# Nanobody replacements against dihydroneopterin aldolase

Our target is dihydroneopterin aldolase from unclassified Betaproteobacteria.

Target sequence: MSLLTTKEFTDCRCIFFDELELSARIGVHPEEQNRTQKILVWLKLYLPQKNASSPSDNIKHVLDYDNVRAGITAIVSERHFYLQETLIDKIAAFCIELRNIKAVEVKIAKVEAYENCKAVGIEVIKWK

Starting nanobody, numbered sequentially along the chain: EVQLVESGGGLVQAGGSLRLSCVASGIDISDRLMAWYRQPPGNERDWVATIYRKFNAYADSVKGRFTVSRDNAKNTLYLQMNSLEPEDTATYYCWDNKVDIWGQGTLVTVSS

Structure prediction before any mutation:
């Protein structure tokens, strides 16, 4: 579901990362404490259209995808997180601090939790 | 009134080291999202490293060789550059995300 279909976001552009694959130390179970596991991250960043492009193709006026990706990677790699809620809140807080961001949607998921379930995770929306 | 002033650039031989400084005034850099960028001669400005609270992130080309850090008491952001290569030759800029301000840059030249 996209916020772009709402009245408040009609003048926005959405920049997204789909299935960003990261290695995370996460979970409360004993078998999770001394290893990493694969998680997936979905991210949608909503910003005003006037701030989403640059007439001069200048990075100064456009969101830097590399900075965003690297920041999320650094957060995920910082330490062991017992709860997905703690991790997703840190990711959302980082993203909402980015200049010109109006809203962020973050979803994270463990993909190794159940044999018969593709993924189990949590999703949040944060507004500026 | 917000200013970022870089220093510490210069000429260094390949394999050498330099430490760049970015002194901030008009803002408190504690916990802020800040970054180093570089602009090689004749090329676009490229992202190098980011610091946010206690998290550091690096471009693949510099990971393992460069370290970003800050000294809150001196209101100064640092970039420690080790094992420098000629490809690291560029003007280096510090940047603050919240106010979208850049320093004037400091030139690093790495000779082979």
């Amino acid at each position: 579901m996209s916020l772009l279909t709402t009245k408040e976001f009609t003048d926005c552009r959405c920049i997204f990362f789909d299935e960003l694959e990261l290695s995370a130390r996460i979970g409360v179970h004993p078998e999770e404490q001394n290893r990493t596991q694969k998680i997936l991250v979905w991210l949608k960043l909503y910003l005003p259209q006037k701030n989403a492009s640059s007439p001069s193709d200048n990075i100064k006026h456009v969101l830097d995808y590399d900075n965003v990706r690297a920041g999320i990677t650094a957060i995920v790699s910082e330490r062991h997180f017992y709860l997905q809620e703690t991790l997703i809140d840190k990711i959302a807080a980082f993203c909402i601090e980015l200049r010109n961001i109006k809203a962020v949607e973050v979803k994270i998921a463990k993909v190794e939790a159940y044999e018969n379930c593709k993924a189990v995770g949590i999703e949040v929306i944060k507004w500026k | 009134e917000v200013q970022l002033v870089e220093s510490g650039g210069g000429l260094v031989q390949a394999g050498g080291s330099l430490r760049l400084s970015c002194v901030a005034s008009g803002i408190d850099i504690s916990d802020r999202l800040m970054a180093w960028y570089r602009q090689p001669p004749g090329n676009e400005r490229d992202w190098v490293a980011t610091i946010y609270r206690k998290f550091n992130a690096y471009a693949d080309s510099v990971k393992g060789r460069f370290t970003v850090s800050r000294d809150n008491a001196k209101n100064t952001l640092y970039l420690q550059m080790n094992s420098l290569e000629p490809e690291d030759t560029a003007t280096y800029y510090c940047w603050d995300n919240k106010v979208d301000i850049w320093g004037q840059g400091t030139l690093v030249t790495v000779s082979s």

Nothing here rests on a binding measurement: every structure and outcome is a prediction.

## 1. N56V and D100Q

We begin with two replacements in the nanobody. N56, in CDR2, only grazes the target's A74, while D100, in CDR3, lies against the target's R99 and forms a salt bridge with it.

Predicted binding is weaker, and no reliable pose emerges. Glutamine has no charge to offer arginine, which may be the cost, though we cannot separate the two changes. The starting sequence remains our incumbent, the best so far.

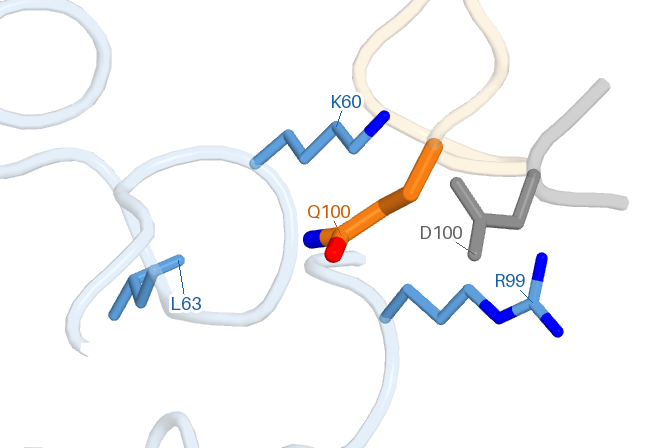
D100Q near the target's K60, L63 and R99, with the old side chain gray, the new one orange and target residues blue. These views use one predicted model apiece and draw its polar contacts as dashes; the text counts only contacts that most of the models share.

## 2. L33F and N56Q

Now we move to CDR1, where L33 rests on the target's F94. We make it aromatic and also lengthen the peripheral N56.

The calculation disfavors this pair and leaves its placement uncertain. A rigid ring may fit poorly where leucine sits, but either replacement could be responsible.

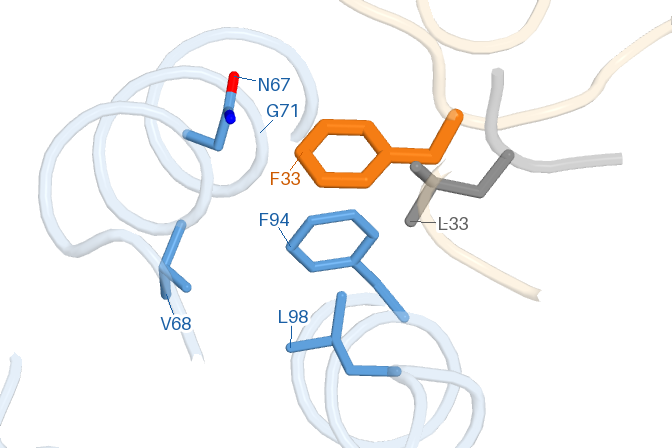
L33F among the target's N67, V68, G71, F94 and L98.

## 3. A57T

Here is a single replacement in CDR2, where A57 sits against A70 on a target helix.

The result is weaker predicted binding, with no dependable pose. Perhaps threonine brings a hydroxyl to this nonpolar spot without finding it a partner.

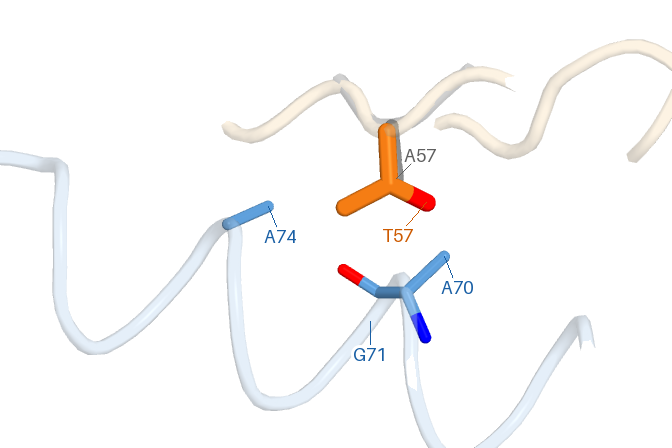
A57T overlaid on the incumbent's pose, near the target's A70, G71 and A74.

## 4. F55Y and D100Q

F55, in CDR2, covers the target's A74, I75 and E78. We add a hydroxyl to its ring and again neutralize D100.

This design is disfavored, and its position on the target is unresolved. Losing the charge that pairs with the target's R99 could explain that, so we learn little about tyrosine itself.

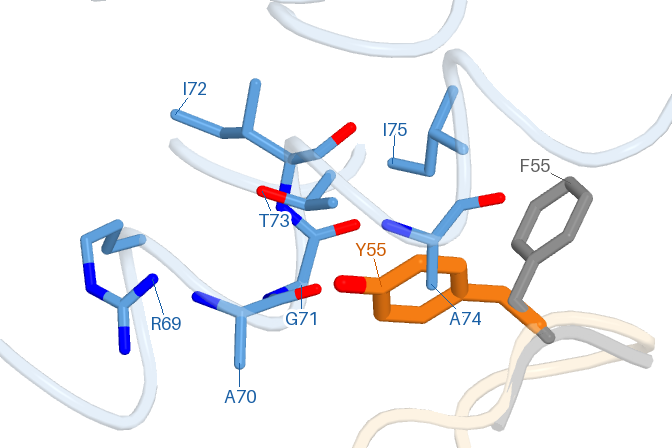
F55Y overlaid on the incumbent's pose, along the target's R69 to I75.

## 5. N97R and D100Y

Both replacements fall in CDR3. N97 hydrogen-bonds to the target's backbone at E97 and R99 and touches its L98, while D100 supplies the salt bridge.

Binding is predicted to weaken, and we get no trustworthy structure. Removing an acid and adding a base near the target's R99 plausibly trades attraction for repulsion.

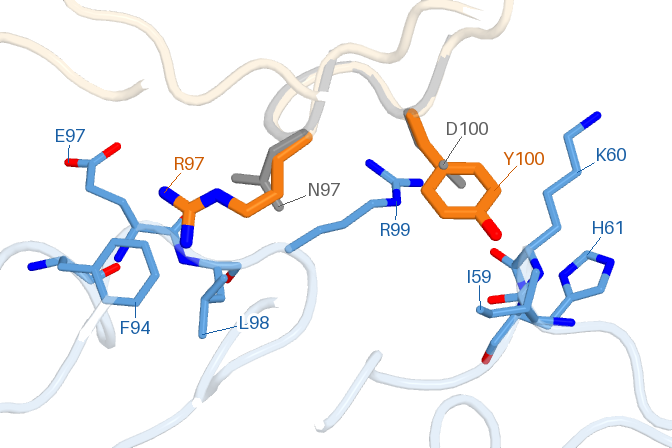
N97R and D100Y overlaid on the incumbent's pose, near target residues including E97, L98 and R99.

## 6. L33Y and N97E

Next we put tyrosine at L33, the neighbor of the target's F94, and glutamate at N97, which holds the target's backbone.

The calculation prefers the incumbent and cannot place this variant with confidence. Glutamate lacks asparagine's side-chain hydrogen-bond donor, and the ring may be awkward too.

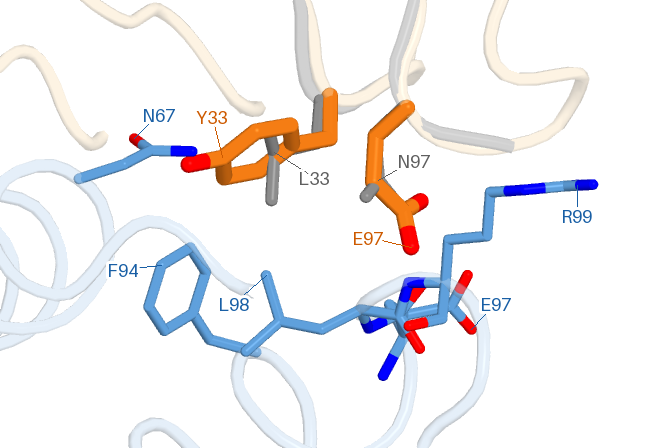
L33Y and N97E overlaid on the incumbent's pose, with the target's N67, F94, E97, L98 and R99.

## 7. Y52P and F55W

Consider the two CDR2 aromatics: Y52 leans on the target's F94, and F55 on its A74, I75 and E78. One becomes proline, the other tryptophan.

Predicted binding falls, and the pose is uncertain. Proline removes a broad contact surface and constrains the backbone, which could mask any effect of the tryptophan.

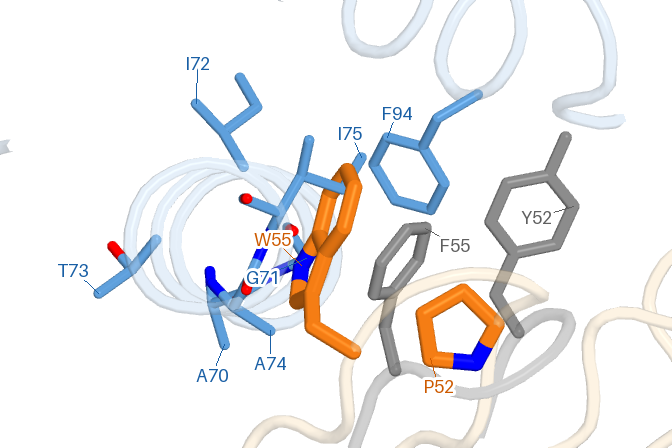
Y52P and F55W overlaid on the incumbent's pose, near the target's A70 to I75 and F94.

## 8. N97T

This time N97, with its hydrogen bonds to the target's backbone at E97 and R99, changes alone.

Threonine is disfavored, with no convincing pose. So being small and polar is not enough; the reach and geometry of asparagine's amide probably matter.

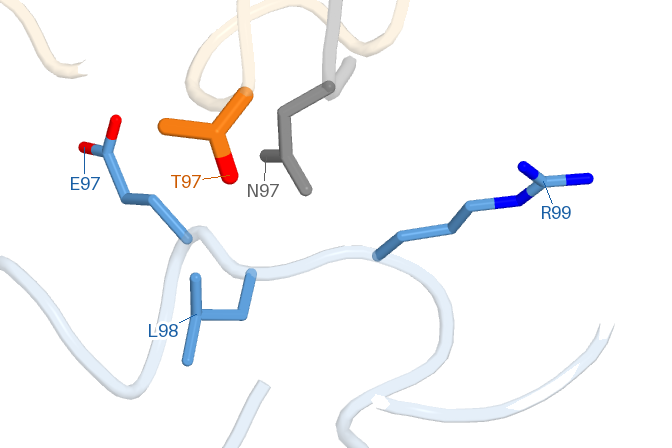
N97T beside the target's E97, L98 and R99.

## 9. L33M

We return to L33 and its contact with the target's F94, now trying methionine.

Predicted binding is stronger, and this becomes the incumbent. M33 keeps the target's F94 and also reaches its E97 and L98, while the nanobody's N97 now packs against the target's R99. A longer, flexible, nonpolar chain seems to follow this surface better than branched leucine does.

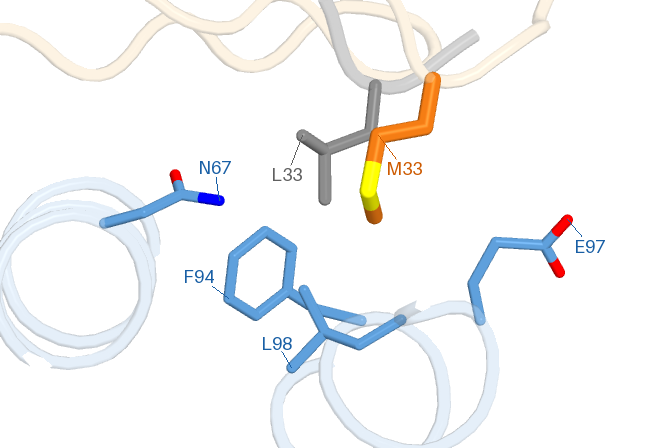
L33M with the target's N67, F94, E97 and L98.

## 10. T50V and N97Q

With M33 in place, we change two hydrogen-bonding residues. T50, in CDR2, bonds to the target's N67, and N97 to the target's backbone.

The calculation strongly disfavors the design and finds no reliable pose. Valine removes the hydroxyl, and glutamine pushes the amide one carbon farther out, so both anchors may be disturbed.

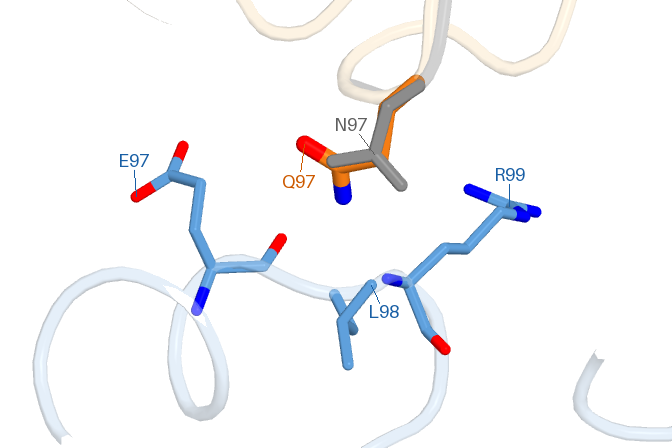
N97Q overlaid on the incumbent's pose, near the target's E97, L98 and R99.

## 11. D28T and N56T

What about the periphery? D28, in CDR1, has no consistent contact with the target, and N56 just brushes its A74. Both become threonine.

Predicted binding is much weaker, and the placement is doubtful. The contacts do not explain this, although loop shape could be involved.

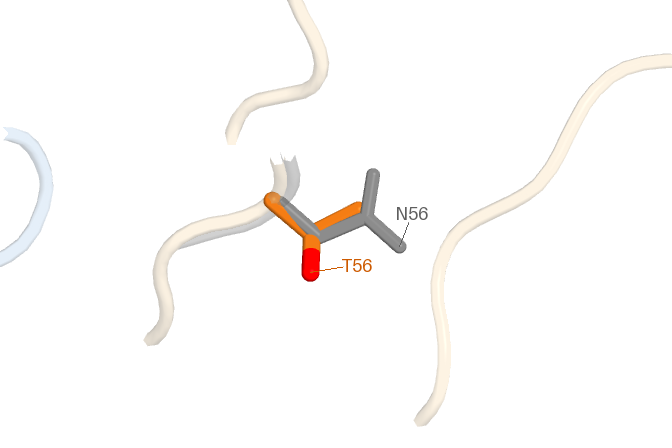
N56T overlaid on the incumbent's pose, with no target residue close enough to draw.

## 12. Y52W and A57V

Here we enlarge two CDR2 residues. In the incumbent, Y52 lies against the target's F94 and E97, and A57 against its A70.

The pair gives much stronger predicted binding and is our new incumbent. W52 keeps both contacts, adds the target's A93 and hydrogen-bonds to its E97. V57 spans the target's A70 and G71. Tryptophan offers a wider ring with an NH donor, and valine adds bulk without a hydroxyl; this design alone cannot divide the credit.

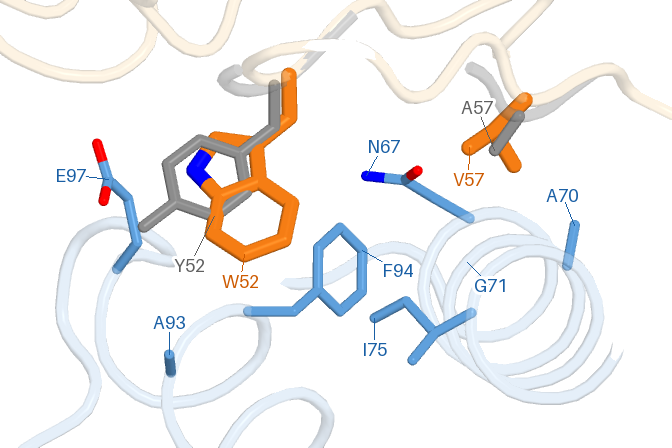
Y52W and A57V among the target's N67, A70, G71, I75, A93, F94 and E97.

## 13. W52Y and D100Y

We now restore tyrosine at W52, which touches the target's A93, F94 and E97, and put another at D100, the partner of its R99.

Predicted binding drops sharply, with no settled pose. The replacements remove both an indole and a salt-bridging acid, and either loss could matter.

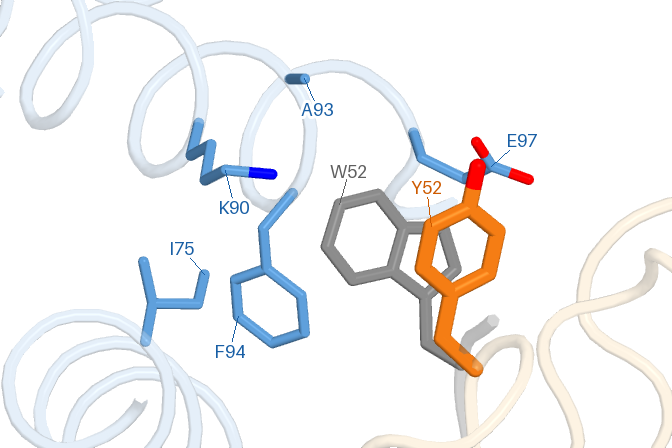
W52Y overlaid on the incumbent's pose, near the target's I75, K90, A93, F94 and E97.

## 14. W52Y

Now we make that reversal alone, replacing the ring that covers the target's A93 and F94 and bonds to its E97.

It is strongly disfavored and again lacks a dependable pose. This isolates position 52: V57 cannot sustain the gain of design 12 without tryptophan. Tyrosine presumably cannot match its combination of coverage and hydrogen-bond geometry.

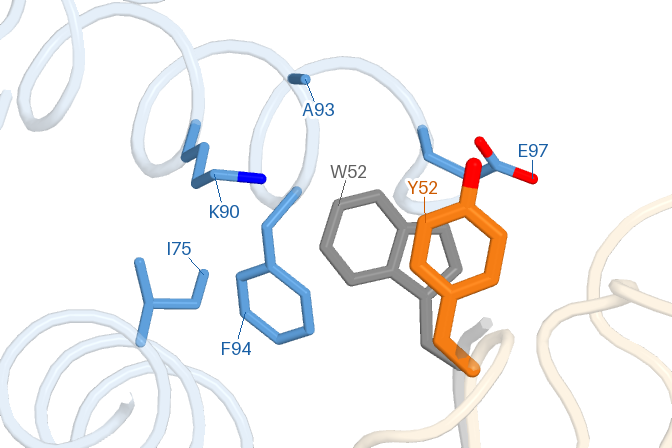
W52Y, as a single replacement, overlaid on the incumbent's pose by the target's I75, K90, A93, F94 and E97.

## 15. W52M

We try methionine in the same place, against the target's A93, F94 and E97.

Binding is predicted to be far weaker, and the pose is unresolved. Methionine has neither a flat face nor a donor, which suggests this site needs more than a nonpolar chain.

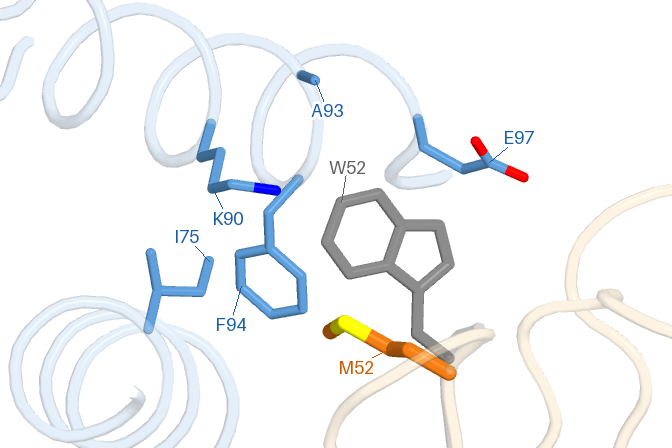
W52M overlaid on the incumbent's pose, near the target's I75, K90, A93, F94 and E97.

## 16. M33Q and T50S

M33 lies across the target's F94, E97 and L98, and T50 bonds to its N67. We make the first polar and trim a methyl from the second.

The calculation disfavors this heavily. Q33 gives up that packing and hydrogen-bonds to the target's N67, as S50 also does. Elsewhere, W52 reaches the target's I75, and the nanobody's R53 forms a salt bridge with the target's E97. These gains apparently cannot repay the lost nonpolar contact, though serine may share the blame.

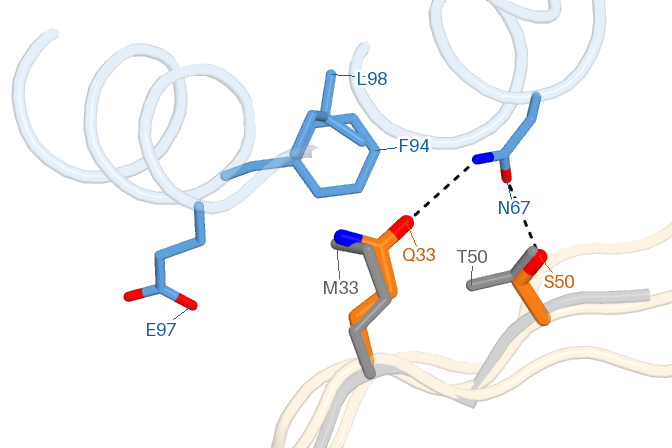
M33Q and T50S with the target's N67, F94, E97 and L98.

## 17. R53Y and N56S

These two CDR2 residues make only glancing contacts, R53 with the target's A93 and E97, and N56 with its A74.

Much weaker binding is predicted. Neither new residue holds a steady contact, and others shift: M33 loses the target's E97, V57 loses its G71, and W52 trades its A93 for I75. Peripheral residues may therefore help position the central ones.

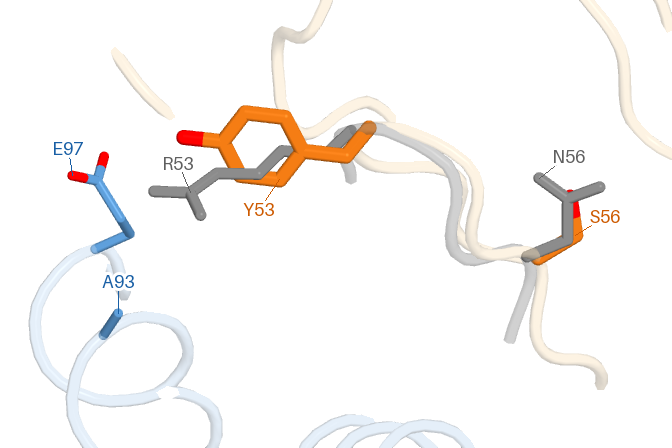
R53Y and N56S with the target's A93 and E97.

## 18. V57W and Y58V

V57 sits on the target's A70 and G71, and its neighbor Y58 skims that same A70. We enlarge the first and shrink the second.

The calculation favors this design, which takes over as incumbent. W57 packs against the target's A70, G71, A74 and F94 and hydrogen-bonds to N67, including its backbone. V58 remains marginal. The small residues of this helix probably leave room for a broad ring, making W57 the likelier contributor, though it is not tested alone.

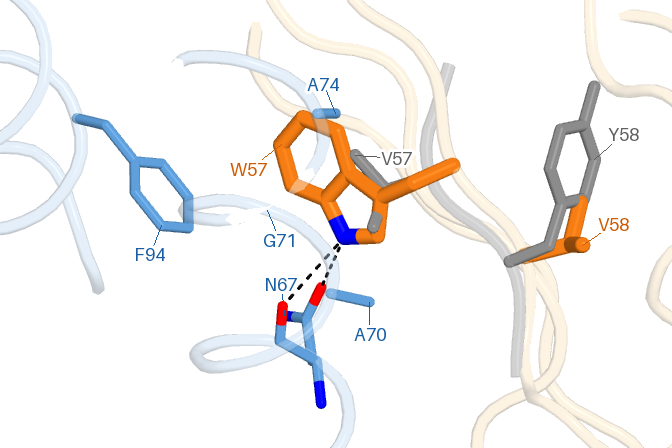
V57W and Y58V with the target's N67, A70, G71, A74 and F94.

## 19. F55R and N97T

F55 now rests on the target's I75 and E78, and N97 still holds the target's backbone. They become arginine and threonine.

Predicted binding is far weaker, and the pose shifts. R55 keeps the target's I75 and forms a salt bridge with its E78, but approaches the positively charged K90. T97 loses the backbone bonds and scarcely reaches the target's R99. W52's hydrogen bond to the target's E97 also goes, as does the salt bridge from the nanobody's K54 to the target's E78. One new charge pair seems a poor exchange, and design 8 already counts against threonine.

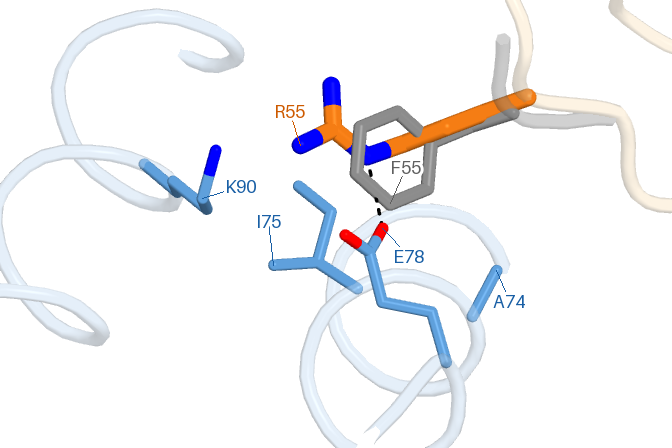
F55R near the target's A74, I75, E78 and K90.

## What the target asks of a binder

The best overall is design 18, carrying L33M, Y52W, A57W and Y58V. Its modelled interface is confident, and its predicted binding is much stronger than the starting nanobody's.

Its sequence: EVQLVESGGGLVQAGGSLRLSCVASGIDISDRMMAWYRQPPGNERDWVATIWRKFNWVADSVKGRFTVSRDNAKNTLYLQMNSLEPEDTATYYCWDNKVDIWGQGTLVTVSS

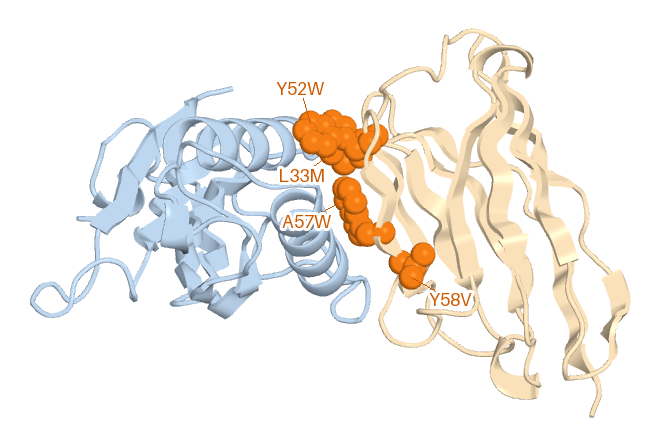
The final complex, with the target pale blue, the nanobody pale orange and the side chains that differ from the start as orange spheres.

The predictions favor close packing around the target's F94: flexible, nonpolar methionine at nanobody position 33, and tryptophan at 52, where it also bonds to the target's E97. These two have support from single replacements. A second tryptophan, at 57 and tested alongside V58, covers the target's A70, G71 and A74, with F55 over its I75 and framework W47 along its D64 to A70.

Around that core, the favored design keeps its polar anchors: T50 to the target's N67, N97 to its backbone, and salt bridges from K54, D60 and D100 to its E78, R69 and R99, respectively.

The calculations argue against smaller residues at nanobody position 52 and against threonine at 57 or 97. More tentatively, since these changes come in pairs, they discourage rings or a polar side chain at 33, replacing F55, and removing the acid at 100. Even the edges deserve care, as every design that alters N56 is disfavored.